The target is a DUF6931 family protein from Novosphingobium sp., possibly a single domain of it.

Target sequence: MSWLKVTWTQASQVLPLCPDEMPPCADAALSPKDYFDSTLASGERYDLAVGYLGAVLPRLEAVQWAAESLERAPDKAGAKVRSGPRKGMFDSVQAWLRDPSDNRRRAAWALAGQEEESSPERLLACAVYFSGGSIAPEDCEPVLPDPAICGRLAAAAILIRAYENDDSEAVLRFAVAEGDRIASS

Starting binder: MKKKLLKYAVKNLMDIVIFEVGNGNEKAIKLRKRMIEVIDDDDDDDDDDDDDLKAMLSYALNLLQ

The predicted pose of the binder on its target:
């Protein structure tokens, strides 16, 4: 299945956006999907595959991917929250996904700013804020975020959710499959 | 497996968060130095390392404010 949502044409364009742990791309002509399939999607590299998916997906799709993974991945430890500030942050992410407006982007940021501890939901609310648009005060010249930060935050949300789960591999395998599906949709 | 996930999550973020905040920021410089010390520590059995990694992640997110 081709990755119709991915705008990169070669894996060598994506690897600089990833942390240095990624295996080298021996064939500079490999497509982003061919590298993913041949090098990362093997059972032992699920953590790297999550990091790569965060880099390779467009920003909206990266947030969508992480939100769906947080909601639907296996949850043996009961890490999925149903109330409180973490739920509020997750709801703000979902609201932004339904209508990606600047107001909703900044609303997610405001909720993340009321918390001090990291959580998958807080990481994802931050990813929404950094998905595009100015991160400068509204009365200042626009400042656009580094293009990699949104995807890094989305991937980190999934990695922390996997850390919270007793069966971390189950979460990672779900996320890898879900990222592949979204990239192909 | 779990310890490596937390280290990777921190590593996945920390350099880009520090870059976004600005490498001249004194708090970001201190965070980078602390990250190197914790990531390079060979004592993987220490539960305090997990708490340190979580604290660093939280601190990095607070710097983005």
């Amino acid at each position: 299945m081709s990755w119709l949502k991915v705008t990169w044409t070669q894996a060598s364009q994506v690897l600089p956006l990833c942390p240095d742990e990624m295996p080298p791309c021996a064939d500079a002509a490999l497509s982003p999907k061919d590298y993913f399939d041949s090098t990362l999607a093997s059972g032992e590299r699920y953590d790297l595959a999550v990091g790569y998916l965060g880099a390779v997906l467009p920003r909206l799709e990266a947030v969508q991917w992480a939100a769906e993974s947080l909601e639907r991945a296996p949850d043996k430890a009961g890490a999925k929250v149903r109330s409180g500030p973490r739920k509020g942050m997750f709801d703000s992410v979902q609201a932004w996904l339904r209508d990606p407006s600047d107001n909703r982007r900044r609303a997610a940021w405001a909720l993340a700013g009321q918390e001090e501890e990291s959580s998958p939901e807080r990481l994802l609310a931050c990813a929404v804020y950094f998905s595009g648009g100015s991160i400068a005060p509204e009365d200042c010249e626009p400042v656009l975020p580094d293009p990699a930060i949104c995807g890094r935050l989305a991937a980190a949300a999934i990695l922390i959710r996997a850390y919270e789960n007793d069966d971390s591999e189950a979460v990672l395998r779900f996320a890898v499959a879900e990222g592949d599906r979204i990239a192909s949709s | 497996m779990k310890k490596k996930l937390l280290k990777y999550a921190v590593k996945n973020l920390m350099d880009i968060v520090i870059f976004e905040v600005g490498n001249g920021n004194e708090k970001a410089i201190k965070l980078r130095k602390r990250m190197i010390e914790v990531i390079d520590d060979d004592d993987d059995d220490d539960d305090d390392d997990d708490d340190d990694l979580k604290a660093m992640l939280s601190y990095a997110l607070n710097l983005l404010q």

Nothing here is measured: every structure and every effect is a prediction.

## Variant 1

Q: Are the binder replacements p.Ile16Val, p.Ser58Asp and p.Gln65Phe together neutral for binding?

A: No, they are predicted to help. Terminal Gln65 touches only target Gly113, whereas phenylalanine also reaches Trp109, Ala112 and Cys126, plausibly burying more nonpolar surface. Asp58 keeps serine's hydrogen bonds to target Ser118, and Val16 gives up target Asp146. No replacement can claim sole credit. This variant becomes the template, the best design so far, on which we build.

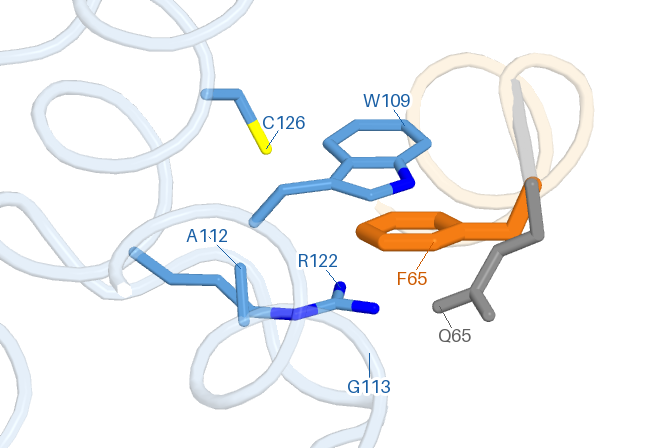
Binder p.Gln65Phe near Trp109, Ala112, Gly113 and Cys126, with the old side chain gray, the new one orange and target residues blue. Dashes in these pictures mark polar contacts in a single prediction; the text counts only contacts that most of the models share.

## Variant 2

Q: Does the binder bind better with p.Leu6Ile, p.Asp58Leu and p.Leu61Tyr?

A: No, it is predicted to do far worse, with no reliable binding arrangement. Leucine cannot make Asp58's side-chain hydrogen bonds, and tyrosine may crowd Leu61's place against target Arg122, Leu123 and Cys126. The template stays.

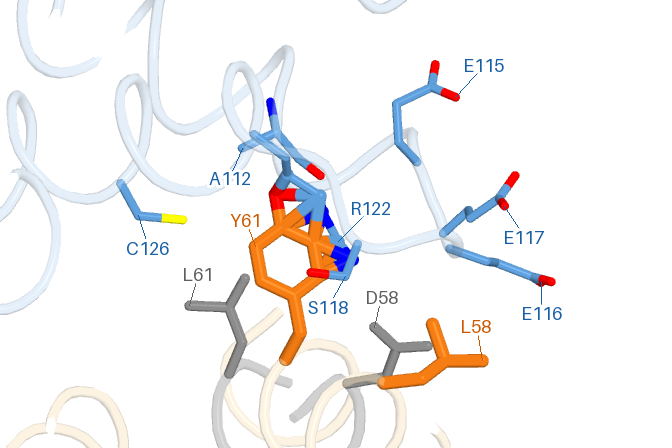
p.Leu61Tyr and p.Asp58Leu near target Glu117, Ser118, Arg122 and Cys126.

## Variant 3

Q: Could you say whether p.Asp58Met alone is favourable?

A: It is strongly unfavourable in the model. Methionine, in the binder's third helix, still touches target Glu117 but loses both hydrogen bonds to Ser118. This target loop seems to need a small polar partner.

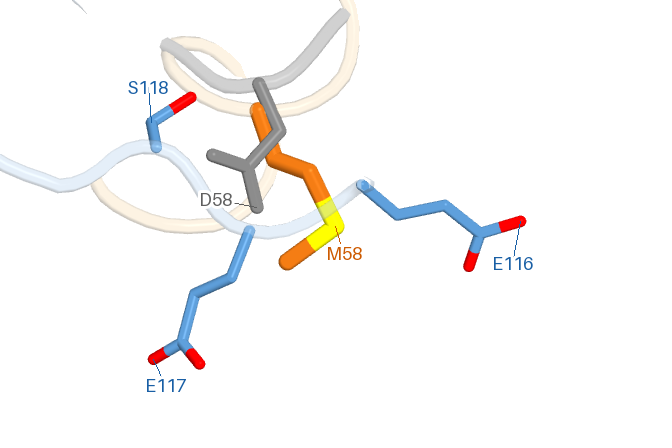
p.Asp58Met beside target Glu116, Glu117 and Ser118.

## Variant 4

Q: Is p.Asn12Asp a neutral change?

A: No, it is predicted to be very detrimental, leaving the binder's placement uncertain. Asn12, in the first helix, lies against target Pro19 and Arg152. Despite that arginine, a charge may be costly in this partly nonpolar spot.

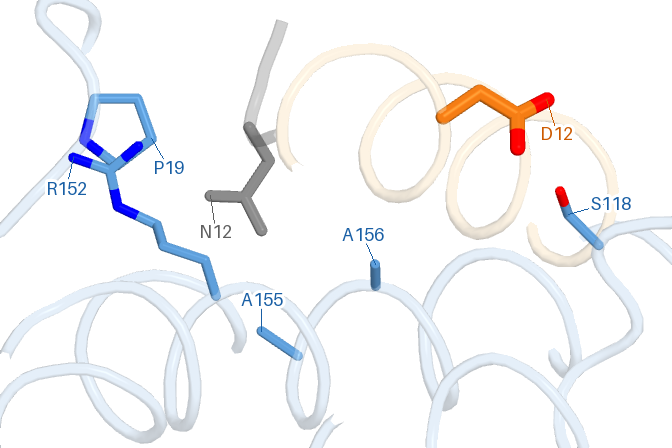
p.Asn12Asp, laid onto the template's pose, near target Pro19, Arg152 and Ala156.

## Variant 5

Q: Do p.Lys2Val, p.Asp15Trp and p.Asn62Arg improve binding?

A: No, predicted binding is worse. Lys2's hydrogen bonds to the target backbone at Tyr163 and Asn165 disappear, as do Asp15's salt bridge to target Arg152 and Asn62's hydrogen bonds to target Glu116 and Arg122. Tryptophan's new packing apparently cannot compensate.

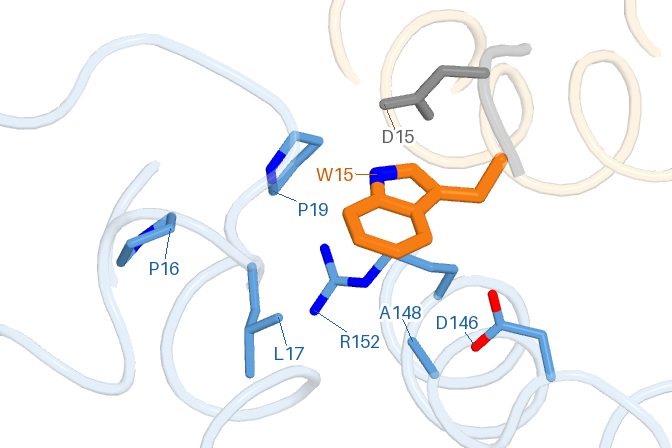
p.Asp15Trp near target Leu17, Ala148 and Arg152.

## Variant 6

Q: Would you call p.Leu6Ala, p.Phe19Trp and p.Leu64Ile favourable?

A: They are computed to be strongly unfavourable, and no convincing complex forms. The original side chains rest on target Tyr163, Asp146 and Phe130, respectively. Shrinking, enlarging or rebranching them could each spoil the fit.

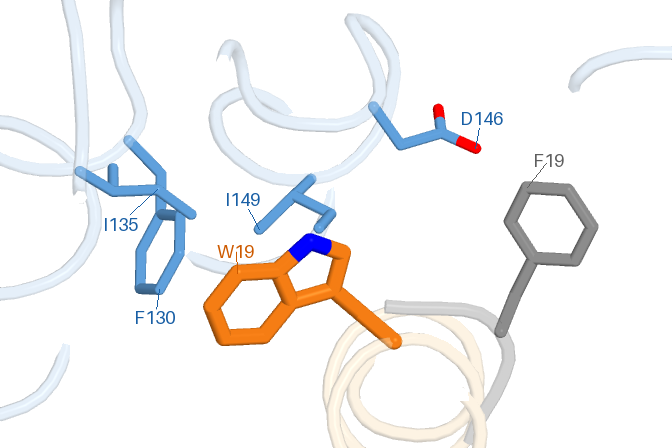
p.Phe19Trp near target Ile135, Asp146 and Ile149.

## Variant 7

Q: Are p.Leu6Phe, p.Asn12Val and p.Glu20His neutral together?

A: No, they are predicted to be detrimental. Phe6 adds target Ile160, Val12 adds Ala156, and His20 trades Ile149 for Phe130. Meanwhile, binder Leu13, Leu61 and Leu64 each lose a contact, so local gains may cost fit elsewhere.

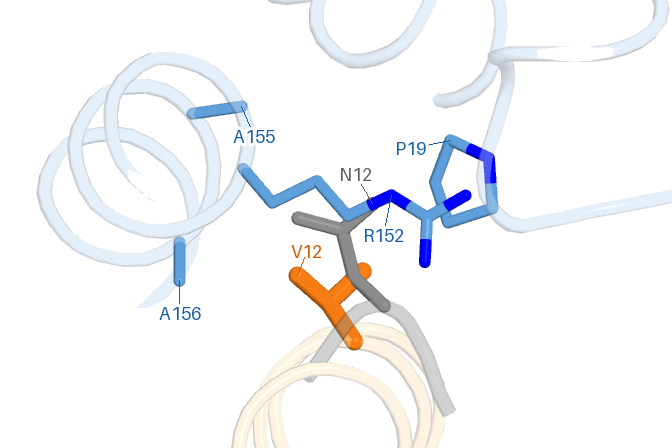
p.Asn12Val near target Pro19, Arg152 and Ala156.

## Variant 8

Q: Does the binder do better with p.Leu64Lys?

A: No, far worse, by prediction. Lysine keeps leucine's contact with target Phe130 and adds Trp109, but probably pays for bringing a charge into this nonpolar patch.

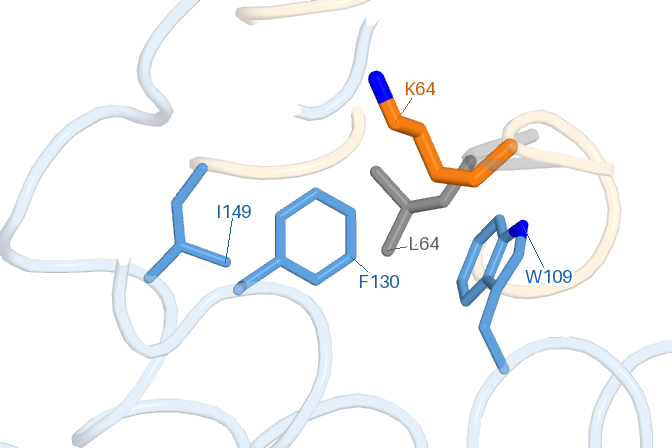
p.Leu64Lys near target Trp109 and Phe130.

## Variant 9

Q: May I ask whether p.Leu61Asp is favourable?

A: The prediction is strongly unfavourable, with no dependable docking. Leu61 nestles against target Ser118, Arg122, Leu123 and Cys126. Aspartate presumably forfeits that hydrophobic packing and is costly to strip of water.

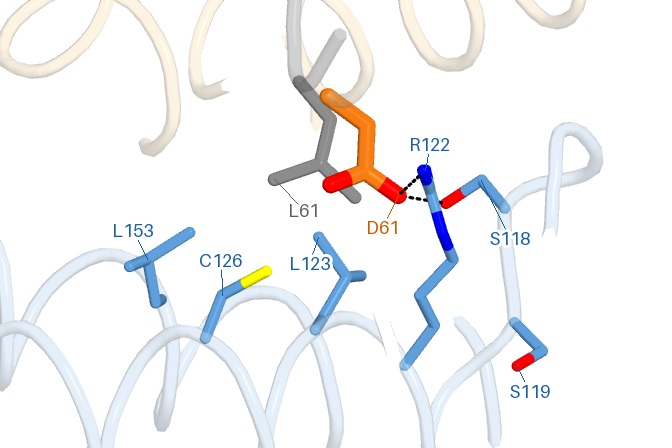
p.Leu61Asp near target Arg122, Leu123 and Cys126.

## Variant 10

Q: Are p.Asp50Glu, p.Lys54Arg and p.Asn62Asp neutral for binding?

A: Yes, about neutral in the model. Glu50 keeps the hydrogen bond to target Tyr163. Arg54 leaves that tyrosine for a salt bridge with target Glu117, and Asp62 swaps hydrogen bonds for one with target Arg122. The exchanges may cancel, and the template stays.

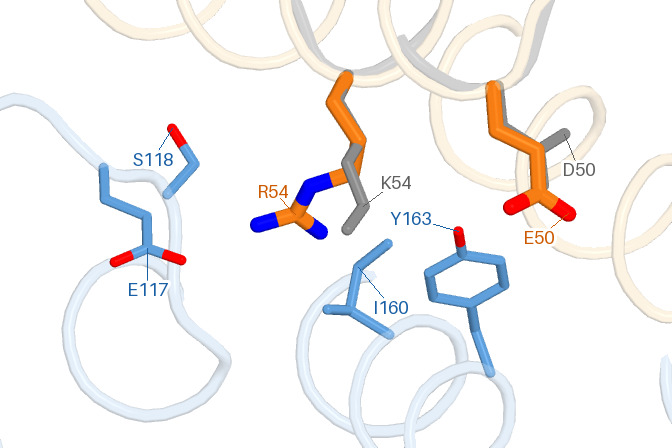
p.Lys54Arg and p.Asp50Glu near target Glu117 and Tyr163.

## Variant 11

Q: Does p.Tyr8Ile make the binder bind better?

A: Yes, it is predicted to bind far better. Isoleucine keeps target Asp47 and Leu159 but releases Pro19 and Leu48. Further along the first helix, Val16 gains target Leu153 and Phe19 gains Ala148, suggesting that the smaller side chain lets the helix settle. This is our new template.

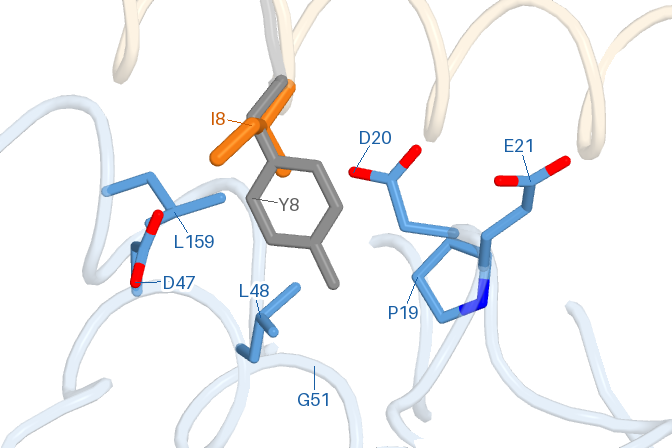
p.Tyr8Ile near target Pro19, Asp47, Leu48 and Leu159.

## Variant 12

Q: Is the pair p.Leu5Ala and p.Lys11Glu favourable?

A: It is expected to be unfavourable. Alanine touches target Leu159 but loses leucine's reach to Ala162 and Leu172. Glu11 replaces a salt bridge to target Asp20 with like charges side by side. Either could hurt.

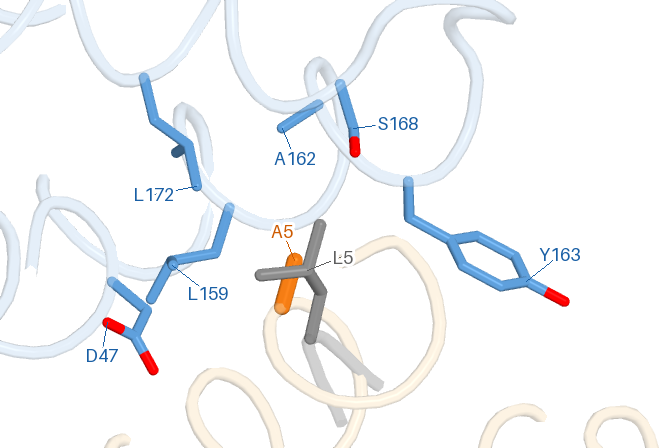
p.Leu5Ala near target Leu159, Ala162 and Leu172.

## Variant 13

Q: Is p.Glu20Ala neutral?

A: No, it is predicted to be detrimental. Glu20 only grazes target Phe130, Ile135 and Ile149, and alanine grazes just Ile149. Binder Asn12 also loses a hydrogen bond to the backbone of target Arg152, but the contacts offer no clear explanation.

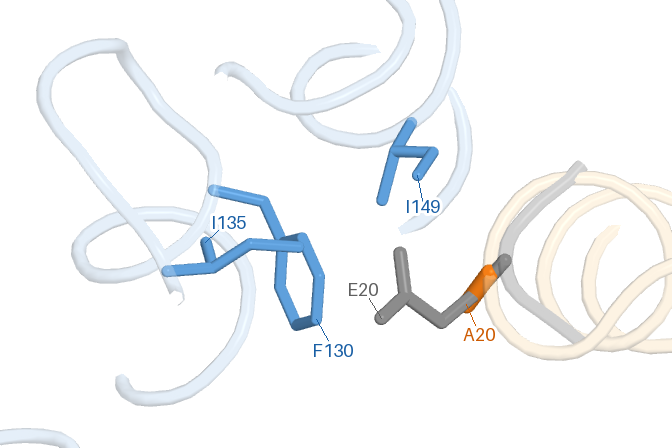
p.Glu20Ala near target Phe130, Ile135 and Ile149.

## Variant 14

Q: Is binding better with p.Lys4Leu and p.Asn12Leu?

A: Yes, predicted binding is better. Leu12 gives up a hydrogen bond but keeps target Pro19 and Arg152 and adds Ala155 and Ala156, small nonpolar neighbours suited to leucine. Leu4 sheds both a salt bridge with target Asp47 and a like-charge encounter with Arg45. We cannot divide the credit, and both enter the template.

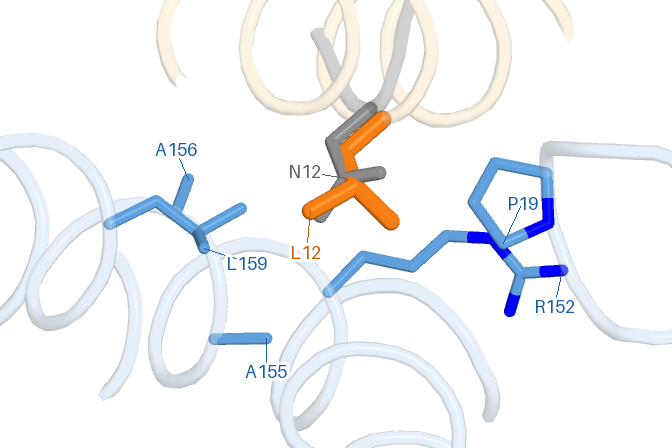
p.Asn12Leu near target Pro19, Arg152, Ala155 and Ala156.

## Variant 15

Q: Could you say whether p.Leu5Arg, p.Lys11Arg and p.Asp58Leu are favourable?

A: They are modelled as strongly unfavourable, without a trustworthy bound position. Arg11 preserves the charge, but Arg5 puts one where leucine meets target Ala162 and Leu172, and Leu58 again removes the polar partner of target Ser118.

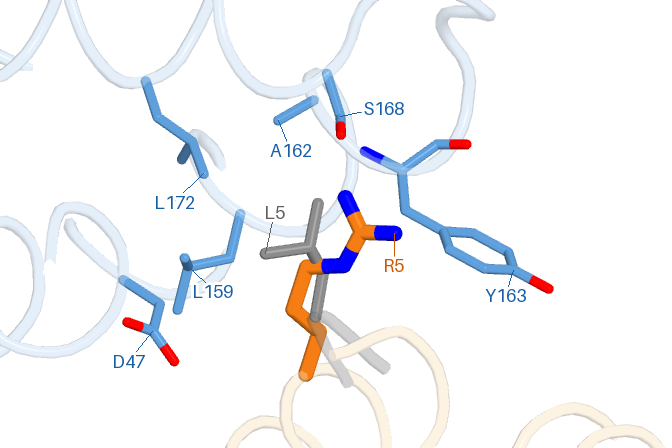
p.Leu5Arg near target Ala162 and Leu172.

## Variant 16

Q: Is p.Lys11Glu neutral on its own?

A: No, it is predicted to be very detrimental. The salt bridge to target Asp20 goes, and glutamate lands near target Glu21. This acidic stretch appears to favor a positive partner.

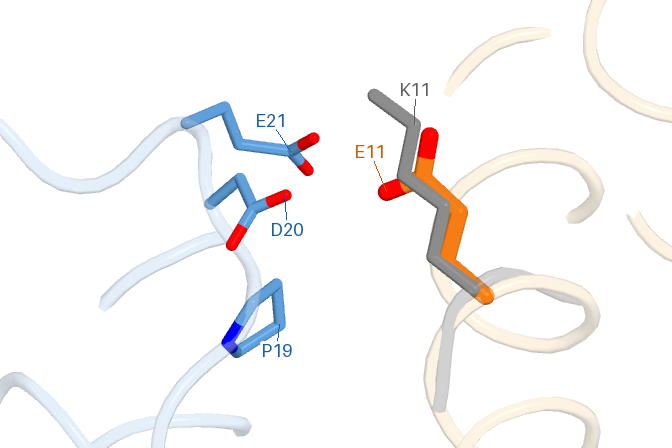
p.Lys11Glu beside target Asp20 and Glu21.

## Variant 17

Q: Does the binder bind better with p.Leu6Ile, p.Phe19Tyr and p.Glu20Leu?

A: No, far worse, the model predicts. Ile6 keeps target Tyr163 and Leu20 adds Ile149, but Tyr19 loses phenylalanine's contacts with target Ala148 and Arg152. Binder Asp15's salt bridge also breaks, and Leu13 and Val16 leave target Leu153, perhaps because the helix shifts.

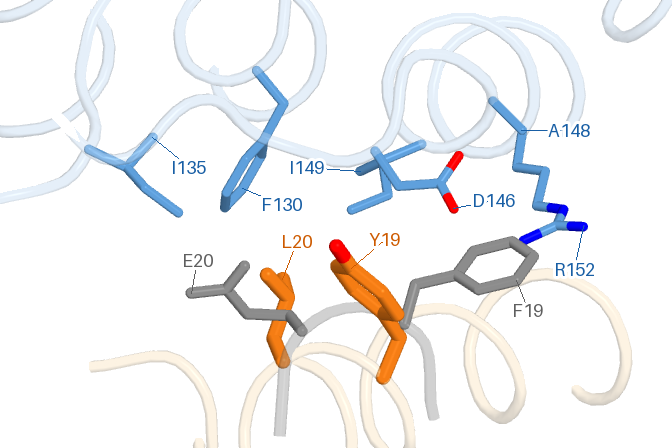
p.Phe19Tyr and p.Glu20Leu near target Phe130, Asp146, Ile149 and Arg152.

## Variant 18

Q: Would p.Lys54His be favourable?

A: It is predicted to be strongly unfavourable. Lys54 has no steady partner in this template. Histidine settles against target Tyr163, while binder Asp50 loses its hydrogen bond to that tyrosine, so the new contact may displace a more useful one.

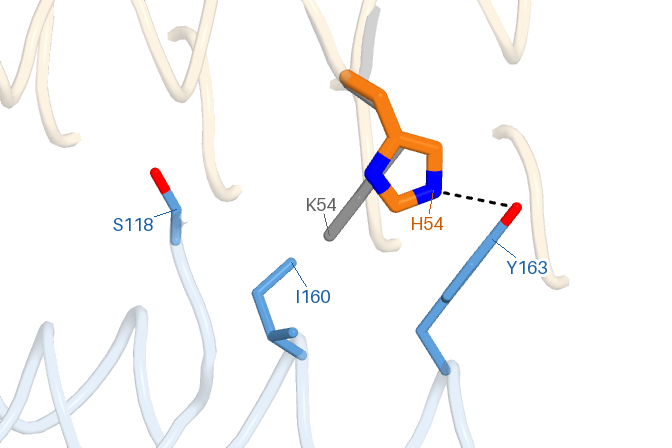
p.Lys54His near target Ile160 and Tyr163.

## The resulting design

Variant 14 is best overall, with a confidently modelled interface and far better predicted binding than the start. It carries p.Lys4Leu, p.Tyr8Ile, p.Asn12Leu, p.Ile16Val, p.Ser58Asp and p.Gln65Phe.

Final binder: MKKLLLKIAVKLLMDVVIFEVGNGNEKAIKLRKRMIEVIDDDDDDDDDDDDDLKAMLDYALNLLF

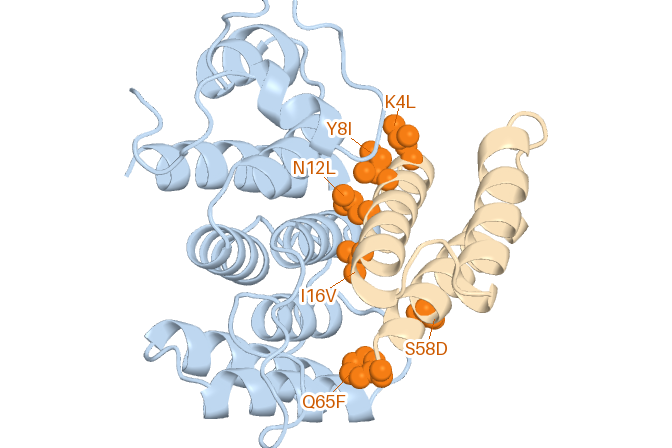
The final complex, with the target pale blue, the binder pale orange and side chains differing from the start as orange spheres.

## What the target wants

The predictions favor a well-fitted nonpolar face on the binder's first helix: Leu5, Leu6, Ile8, Leu12, Val16 and Phe19, lying along the target from Asp146 to Leu172. At the binder's other end, they favor Leu61, Leu64 and aromatic Phe65 against the patch around target Trp109, Leu123, Cys126 and Phe130. Only Ile8's benefit is shown in isolation.

Around this core, they favor positive Lys11 for target Asp20, a small hydrogen-bonding residue at 58 for target Ser118, and an intact hydrogen bond from position 50 to target Tyr163. Lys2, Asp15 and polar position 62 also appear worth keeping, though tested only in combinations.

They disfavor aspartate at binder positions 12 and 61, lysine at 64, glutamate at 11, long nonpolar side chains at 58, tyrosine's bulk at 8, alanine at 20 and histidine at 54.